# Refining a nanobody against a bacterial zinc ribbon protein

The target was a bacterial zinc ribbon domain-containing protein, or possibly one domain of it: MGRKCQSCGMPLAKDENGGGSNKDGSTSTLYCSLCYQNGVFLHPDFSAKDMQDYCVEQLTKRGMPRFMAWIFTRGIPSLDRWKIAES

The starting binder was a nanobody (VHH) of 116 residues: QVQLVESGGGLVQPRGSLRLSCAASGFTFKYHAMSWYRQAPGKEREMVSTILSNGDGTNYSDSVKGRFTISRDNAKNTVYLHMNSLKPEDTAVYYCNAPSLISEPWGQGTQVTVSS

Backbone model:
Amino acid sequence: MGRKCQSCGMPLAKDENGGGSNKDGSTSTLYCSLCYQNGVFLHPDFSAKDMQDYCVEQLTKRGMPRFMAWIFTRGIPSLDRWKIAES
Amino acid sequence: QVQLVESGGGLVQPRGSLRLSCAASGFTFKYHAMSWYRQAPGKEREMVSTILSNGDGTNYSDSVKGRFTISRDNAKNTVYLHMNSLKPEDTAVYYCNAPSLISEPWGQGTQVTVSS
């Protein structure tokens, strides 16, 4: 039950940088370095669906079958970054 | 496969201008932030600027703020670095990179030389 990126769901323990970077240079405890740098999201206008599609693409490029990548990304809308989006 | 091809470098006099281009392929360009880096001889590669997936330029290094502007054209899968008021210290090989891609190799870069 390691901490996971609240933007994309990647385990923070697997982030080589230990997390993304805040504006003051410190390491984020919420977001990974592939999503968050210098205090901003690299994809600020993404919806949760955009993040799901993006993560499926990244996981399949790493060799994961597409249906498994889809399954692993269904939890993304529940992450803290996206919780303020209402139906 | 991911491919990034930098171009537009050259020899320029101080206070001159250049526009660098980076043509990208092998990934969905519009999803990704793009960054320019540079590396002068004997120095570490340093970030110059980042453009977010929505087109906002950010993370300009202090040495280039006000002189360089990053932009992108998603229809052409291309990121640009508009360099004005060039100084000899801007002499370096310039590289583009997609910081949100895993395992992306660096391209050949494009040489910018500002005469002293």

The site combined a loop region of the target, bearing Leu34, Leu42, Pro44, Asp45 and Phe46, with a helix bearing Tyr54, Glu57, Gln58, Lys61 and Arg62. Of the nanobody's three binding loops, CDR1 reached from target Leu42 to the helix, CDR2 lay along target residues 38 to 45, and CDR3 met target Leu34, Tyr54 and Arg62. Numbering is sequential along each chain and follows no antibody scheme.

All structures and effects on binding were computed, not measured. Each variant was made from the incumbent, the best design so far, and compared with it; substitutions were carried forward only when the variant scored higher.

## CDR3 and the CDR1 side of the interface

The first variant carried Ile102Phe in CDR3, where the isoleucine lay against target Leu34 and Arg62. It scored below the starting design. The complex could not be modelled with confidence, so no contacts explained why the larger, more rigid side chain fared worse.

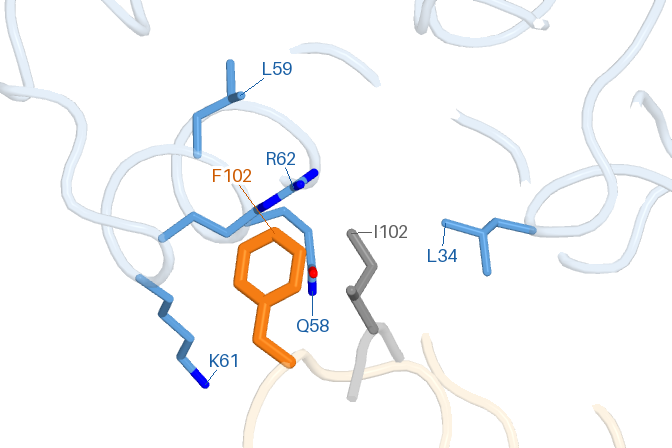
Ile102Phe is shown near target Leu34, Gln58 and Arg62, with the old side chain gray, the new one orange and target residues blue. Only one of the repeated predictions is pictured each time, with dashes for its possible hydrogen bonds; the description keeps to bonds found in a majority of the models.

Tyr31His + Ser53Gly + Ser100Tyr altered all three loops. Binder Tyr31 had touched target Phe46 and Tyr54; Ser53 had touched target His43 and shared a backbone-to-backbone hydrogen bond with Leu42; and Ser100 had made a backbone hydrogen bond to target Tyr54. The combination was expected to reduce affinity. No reliable binding geometry emerged, and the loss could not be assigned to one substitution.

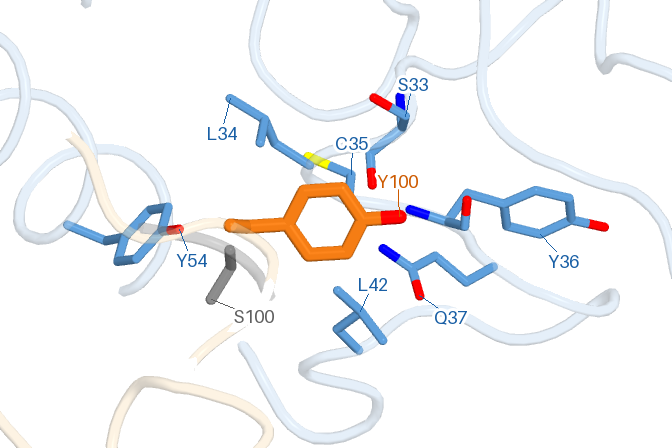
Ser100Tyr is overlaid on the incumbent's pose near target Leu34, Gln37, Leu42 and Tyr54.

In Phe27Tyr + Ala33Ser + Ser53Lys, the replaced phenylalanine had grazed target Lys61, the alanine had rested on target Leu42, and the serine had met target Leu42 and His43. This variant also scored below the incumbent, and its placement was uncertain. A hydroxyl beside the nonpolar Leu42, or a long, charged lysine where the backbones paired, may have been unfavorable.

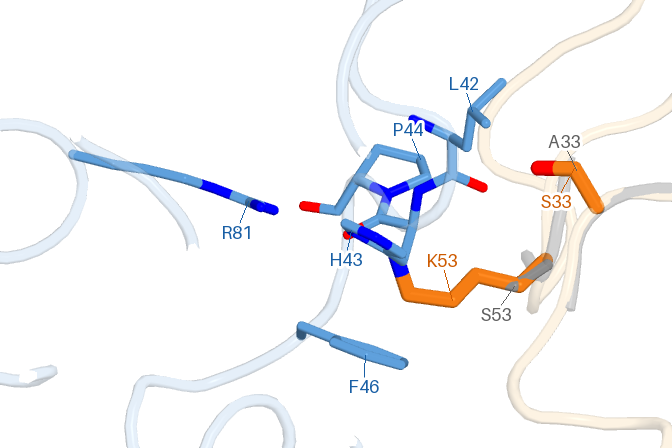
Ser53Lys and Ala33Ser are overlaid on the incumbent's pose beside target Leu42, His43, Pro44 and Phe46.

Phe27Trp enlarged the CDR1 ring that lightly touched target Lys61. Affinity was predicted to fall. Without a dependable model of the complex, the cause remained open, although residue 27 often supports the CDR1 fold and a bulkier ring might have disturbed it.

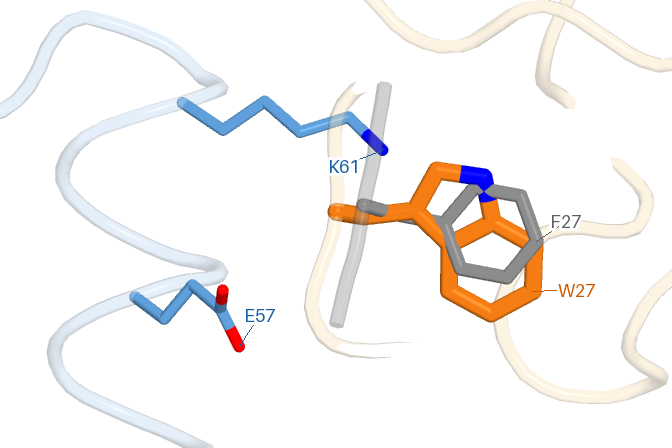
Phe27Trp appears with target Glu57 and Lys61.

Tyr31Phe + Ser53Thr + Ile102Phe removed a hydroxyl from the ring against target Phe46 and Tyr54, added a methyl beside target Leu42 and His43, and enlarged the side chain against target Leu34 and Arg62. The variant scored above the starting design and became the incumbent.

Binder Phe31 kept both aromatic partners and also touched target Asp53. Thr53 preserved the serine's interactions while adding contact with target Phe46 and a hydrogen bond to Asp45, and Phe102 lay against target Glu16 and Leu34. Because Ile102Phe alone had been unfavorable, the gain probably depended on one or both of its companions, perhaps through closer packing around target Phe46.

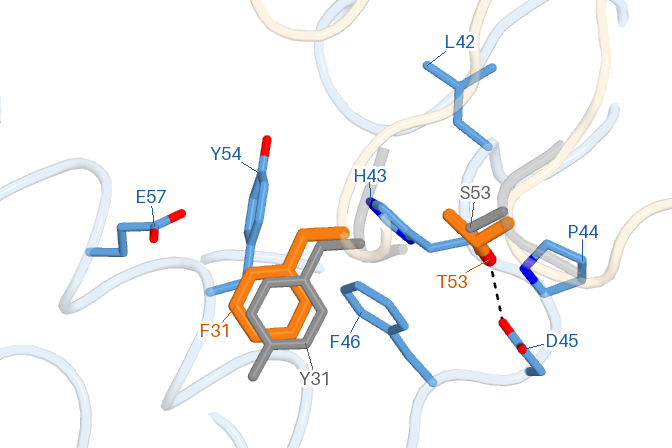
Ser53Thr and Tyr31Phe are shown with target Leu42 through Phe46, Tyr54 and Glu57.

Lys30Arg exchanged one positive side chain for another at a CDR1 position with no persistent target contact. It was expected to enhance affinity and was carried forward. The arginine had no stable partner in this model either, so direct contacts did not explain the gain.

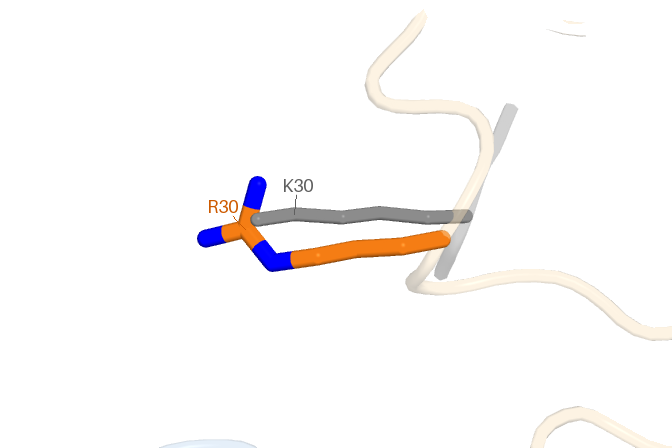
Lys30Arg is shown with no target residue close enough to be drawn.

## CDR2 near target Pro44, CDR3 near target Leu34

Asn54Asp placed a negative charge in CDR2, where the asparagine touched target Pro44 and Asp45. It scored far below the incumbent. The aspartate kept both neighbors, and binder Arg30 gained a salt bridge to target Asp50. However, binder Gly26 lost its backbone hydrogen bond to target Lys61, and His32 and Ala33 lost contact with target Tyr54 and Leu42, respectively. Repulsion from Asp45 plausibly shifted the nanobody and loosened these CDR1 contacts.

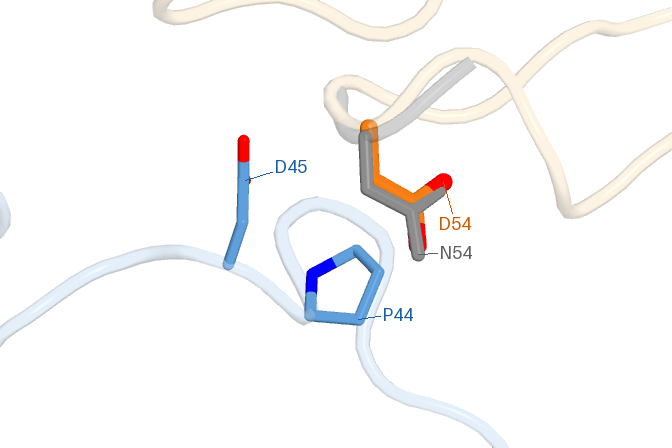
Asn54Asp is shown beside target Pro44 and Asp45.

Leu52Ile moved the branch point of the CDR2 side chain lying on target Leu42 and Pro44. A large reduction in affinity was predicted, and the variant had no well-defined pose. Since the two residues are equal in size and similarly nonpolar, shape seemed to matter here.

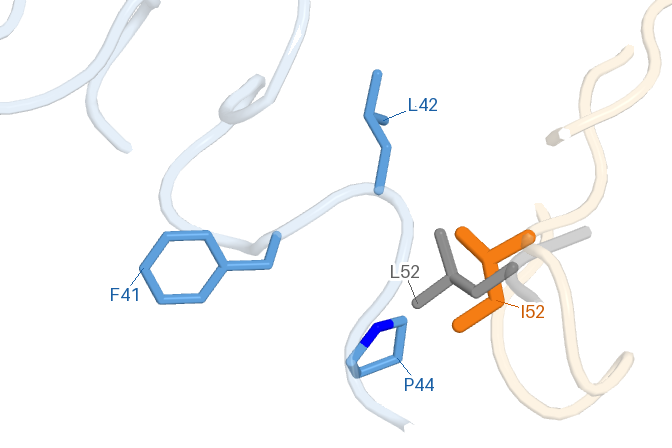
Leu52Ile appears with target Phe41, Leu42 and Pro44.

Phe102Ala removed a ring that, in the incumbent, contacted target Leu34 and Arg62; the residue also made a backbone hydrogen bond to target Gln58. The variant scored far below the incumbent and could not be placed reliably. A lone methyl group was probably too small to cover the leucine and the arginine's hydrocarbon stem.

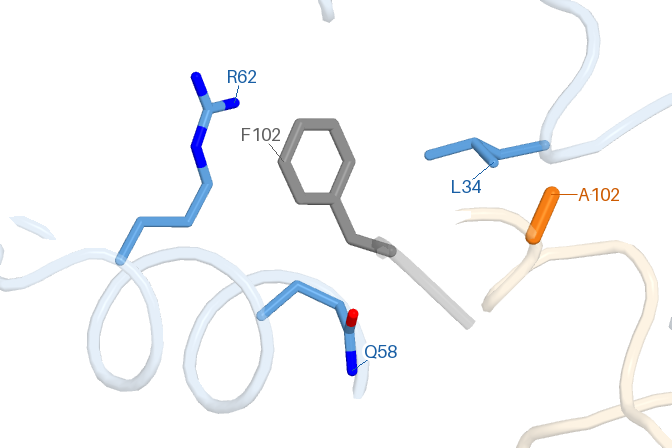
Phe102Ala is overlaid on the incumbent's pose with target Leu34, Gln58 and Arg62.

With Asn54Tyr, an aromatic ring replaced the binder's small amide next to target Pro44 and Asp45. This was expected to reduce affinity sharply. The new contacts were uncertain, but the aspartate and tyrosine results together suggested a preference for a compact, neutral residue.

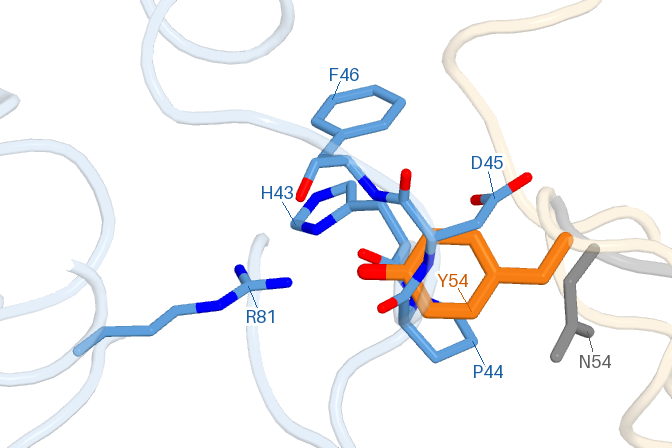
Asn54Tyr is overlaid on the incumbent's pose near target His43 through Phe46 and Arg81.

Phe31Tyr + Asn54Asp + Phe102Leu restored the hydroxyl near target Phe46, Asp53 and Tyr54, put an acid beside target Pro44 and Asp45, and shrank the residue meeting target Leu34, Gln58 and Arg62. It scored far below the incumbent, with no trustworthy pose. Asn54Asp had been costly alone and might have accounted for the loss, leaving the other two effects unresolved.

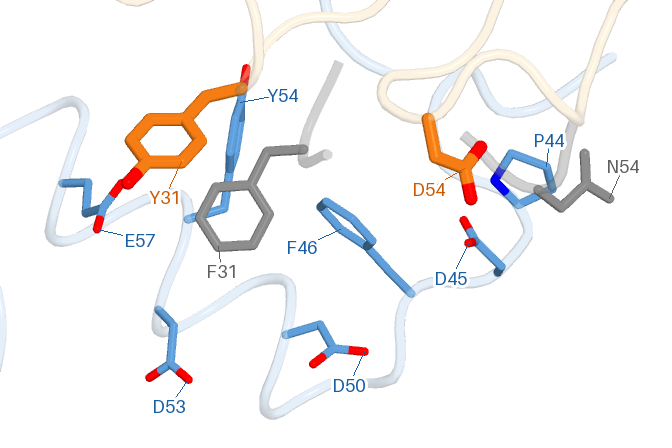
Phe31Tyr and Asn54Asp are shown with target Pro44, Asp45, Phe46, Asp53 and Tyr54.

Phe102Asp put a short carboxylate in place of the ring against target Leu34 and Arg62. Predicted affinity dropped steeply, and the binding geometry was unresolved. As with alanine, lost nonpolar bulk was a likely cause, and any attraction to Arg62 apparently failed to compensate.

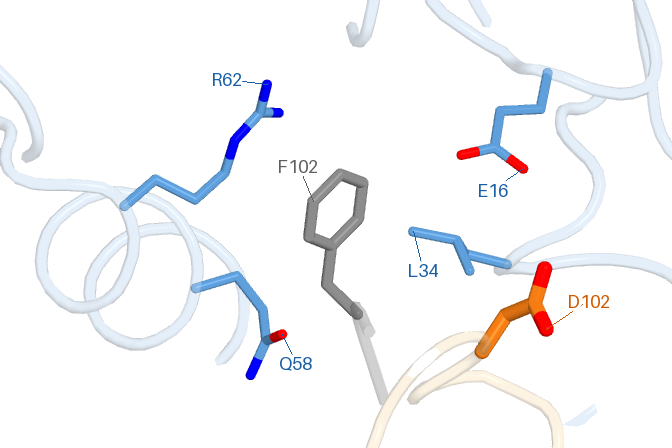
Phe102Asp is overlaid on the incumbent's pose among target Glu16, Leu34, Gln58 and Arg62.

## Target Leu42 and the neighboring helix

Pro99Leu replaced a CDR3 proline that only brushed target Leu34 and Gln37. The variant scored above the incumbent and took its place.

Leu99 now rested against target Leu42. Binder Leu101 gained contact with target Leu34 and Tyr54, along with a backbone hydrogen bond to the latter, while the backbone bonds from binder Ser100 to target Tyr54 and from Gly26 to target Lys61 disappeared. Proline restricts the main chain, so leucine may have both supplied a nonpolar contact and allowed CDR3 to settle differently.

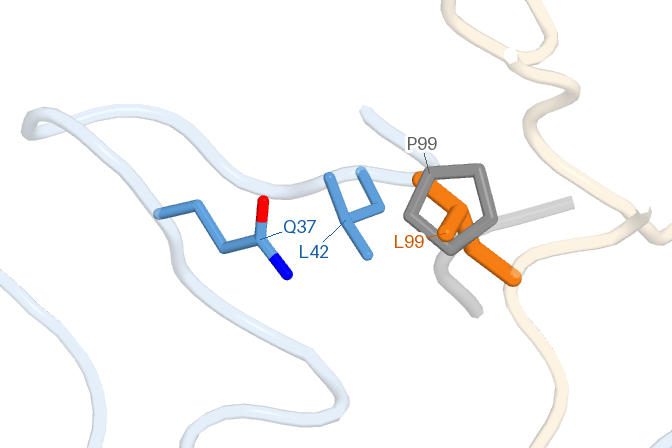
Pro99Leu is shown with target Gln37 and Leu42.

Thr28Asp + Leu101Tyr + Phe102Leu changed residues facing the helix. Binder Thr28 had hydrogen bonded to target Glu57; Leu101 had touched target Leu34, Tyr54 and Gln58, with backbone hydrogen bonds to the last two; and Phe102 had come to lie against target Gln58 and Arg62. The set was expected to reduce affinity greatly and gave no convincing complex. Repulsion from Glu57 and crowding at binder position 101 were both possible, but neither was isolated.

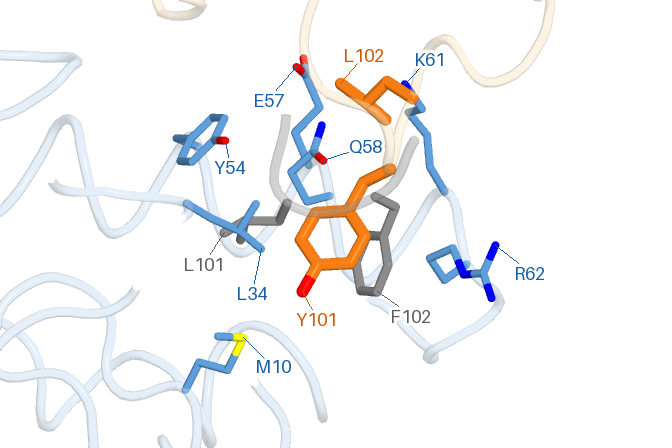
Leu101Tyr and Phe102Leu are overlaid on the incumbent's pose near target Leu34, Tyr54, Gln58 and Arg62.

Thr28Leu + His32Tyr + Asn59Tyr replaced the hydrogen-bond partner of target Glu57, a histidine against target Tyr54, and a CDR2 asparagine that by now only skimmed target Gln37 and Asn38. The result scored far below the incumbent. Its pose was too uncertain to show whether the missing threonine hydroxyl or the added bulk was responsible.

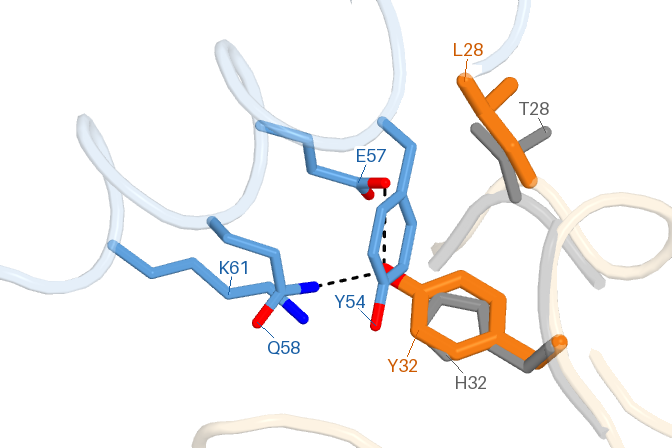
His32Tyr and Thr28Leu appear with target Tyr54, Glu57, Gln58 and Lys61.

Phe31Arg + Asn59Ile + Phe102Ile exchanged the ring against target Phe46, Asp53 and Tyr54, the amide near target Gln37 and Asn38, and the ring against target Gln58 and Arg62. A large loss of affinity was expected, and no reliable arrangement was found. Placing a charge in the aromatic cluster was a plausible cause, although the other substitutions could have contributed.

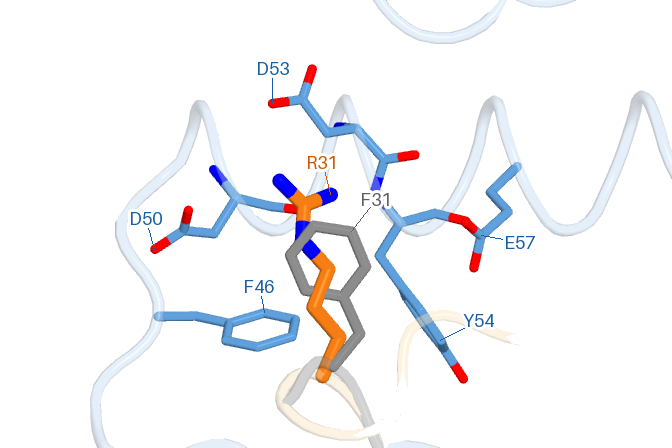
Phe31Arg is overlaid on the incumbent's pose with target Phe46, Asp50, Asp53 and Tyr54.

Leu52Phe enlarged the CDR2 side chain on target Leu42 and Pro44. It scored far below the incumbent. The ring kept both contacts and reached target Val40, while binder Phe102 gained contact with target Leu59, so the contacts alone did not explain the decline. Taken with Leu52Ile, the result suggested that leucine's particular shape suited this surface.

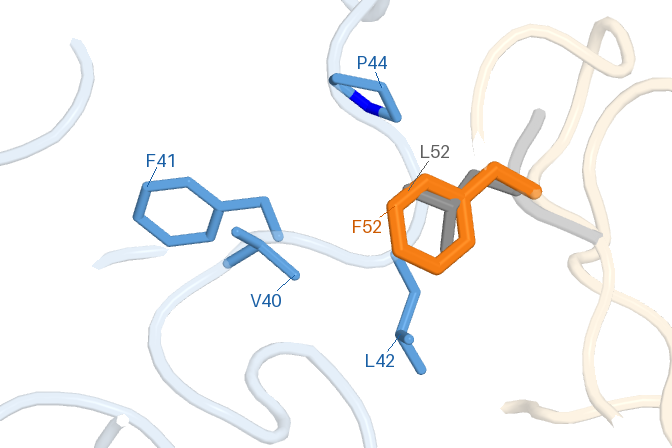
Leu52Phe is shown beside target Val40, Phe41, Leu42 and Pro44.

## The interface as a whole

The best design carried Lys30Arg + Tyr31Phe + Ser53Thr + Pro99Leu + Ile102Phe: QVQLVESGGGLVQPRGSLRLSCAASGFTFRFHAMSWYRQAPGKEREMVSTILTNGDGTNYSDSVKGRFTISRDNAKNTVYLHMNSLKPEDTAVYYCNALSLFSEPWGQGTQVTVSS

It scored far above the starting design, and its interface was predicted with moderate confidence. This model included salt bridges from binder Arg30 to target Asp50 and from binder Glu104 to target Lys61. The former offered a possible explanation for Lys30Arg, though it did not appear consistently.

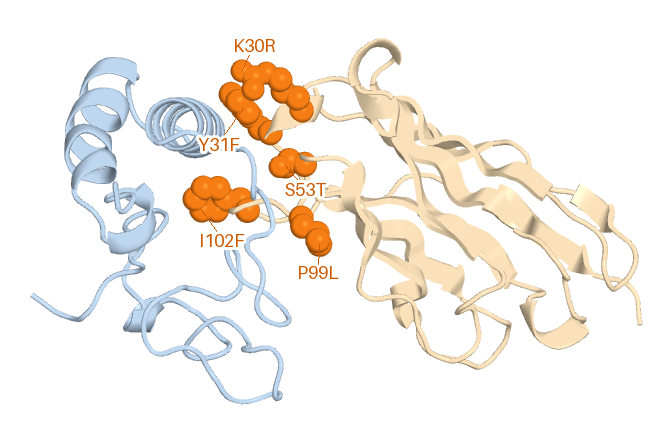
The final complex is shown with the target pale blue, the binder pale orange and the side chains that differ from the start as orange spheres.

The predictions favored a largely nonpolar center. Binder Phe31 supplied an aromatic ring against target Phe46 and Tyr54, with His32 also on Tyr54. The small Ala33 and the leucines at 52 and 99 gathered around target Leu42, while Leu101 spanned target Leu34, Tyr54 and Gln58. Position 102, beside target Arg62, appeared to need nonpolar bulk, although phenylalanine was never shown to be better than isoleucine on its own.

Around that center, the favored design had compact, neutral polar residues: Thr53 pairing with the target backbone and bonding to Asp45, Asn54 beside the same acid, and Thr28 bonding to target Glu57. Arg30 and Glu104 supplied complementary charges. The predictions argued against an acid or a large ring at binder position 54, isoleucine or phenylalanine at 52, tryptophan at 27, and a very small or acidic residue at 102.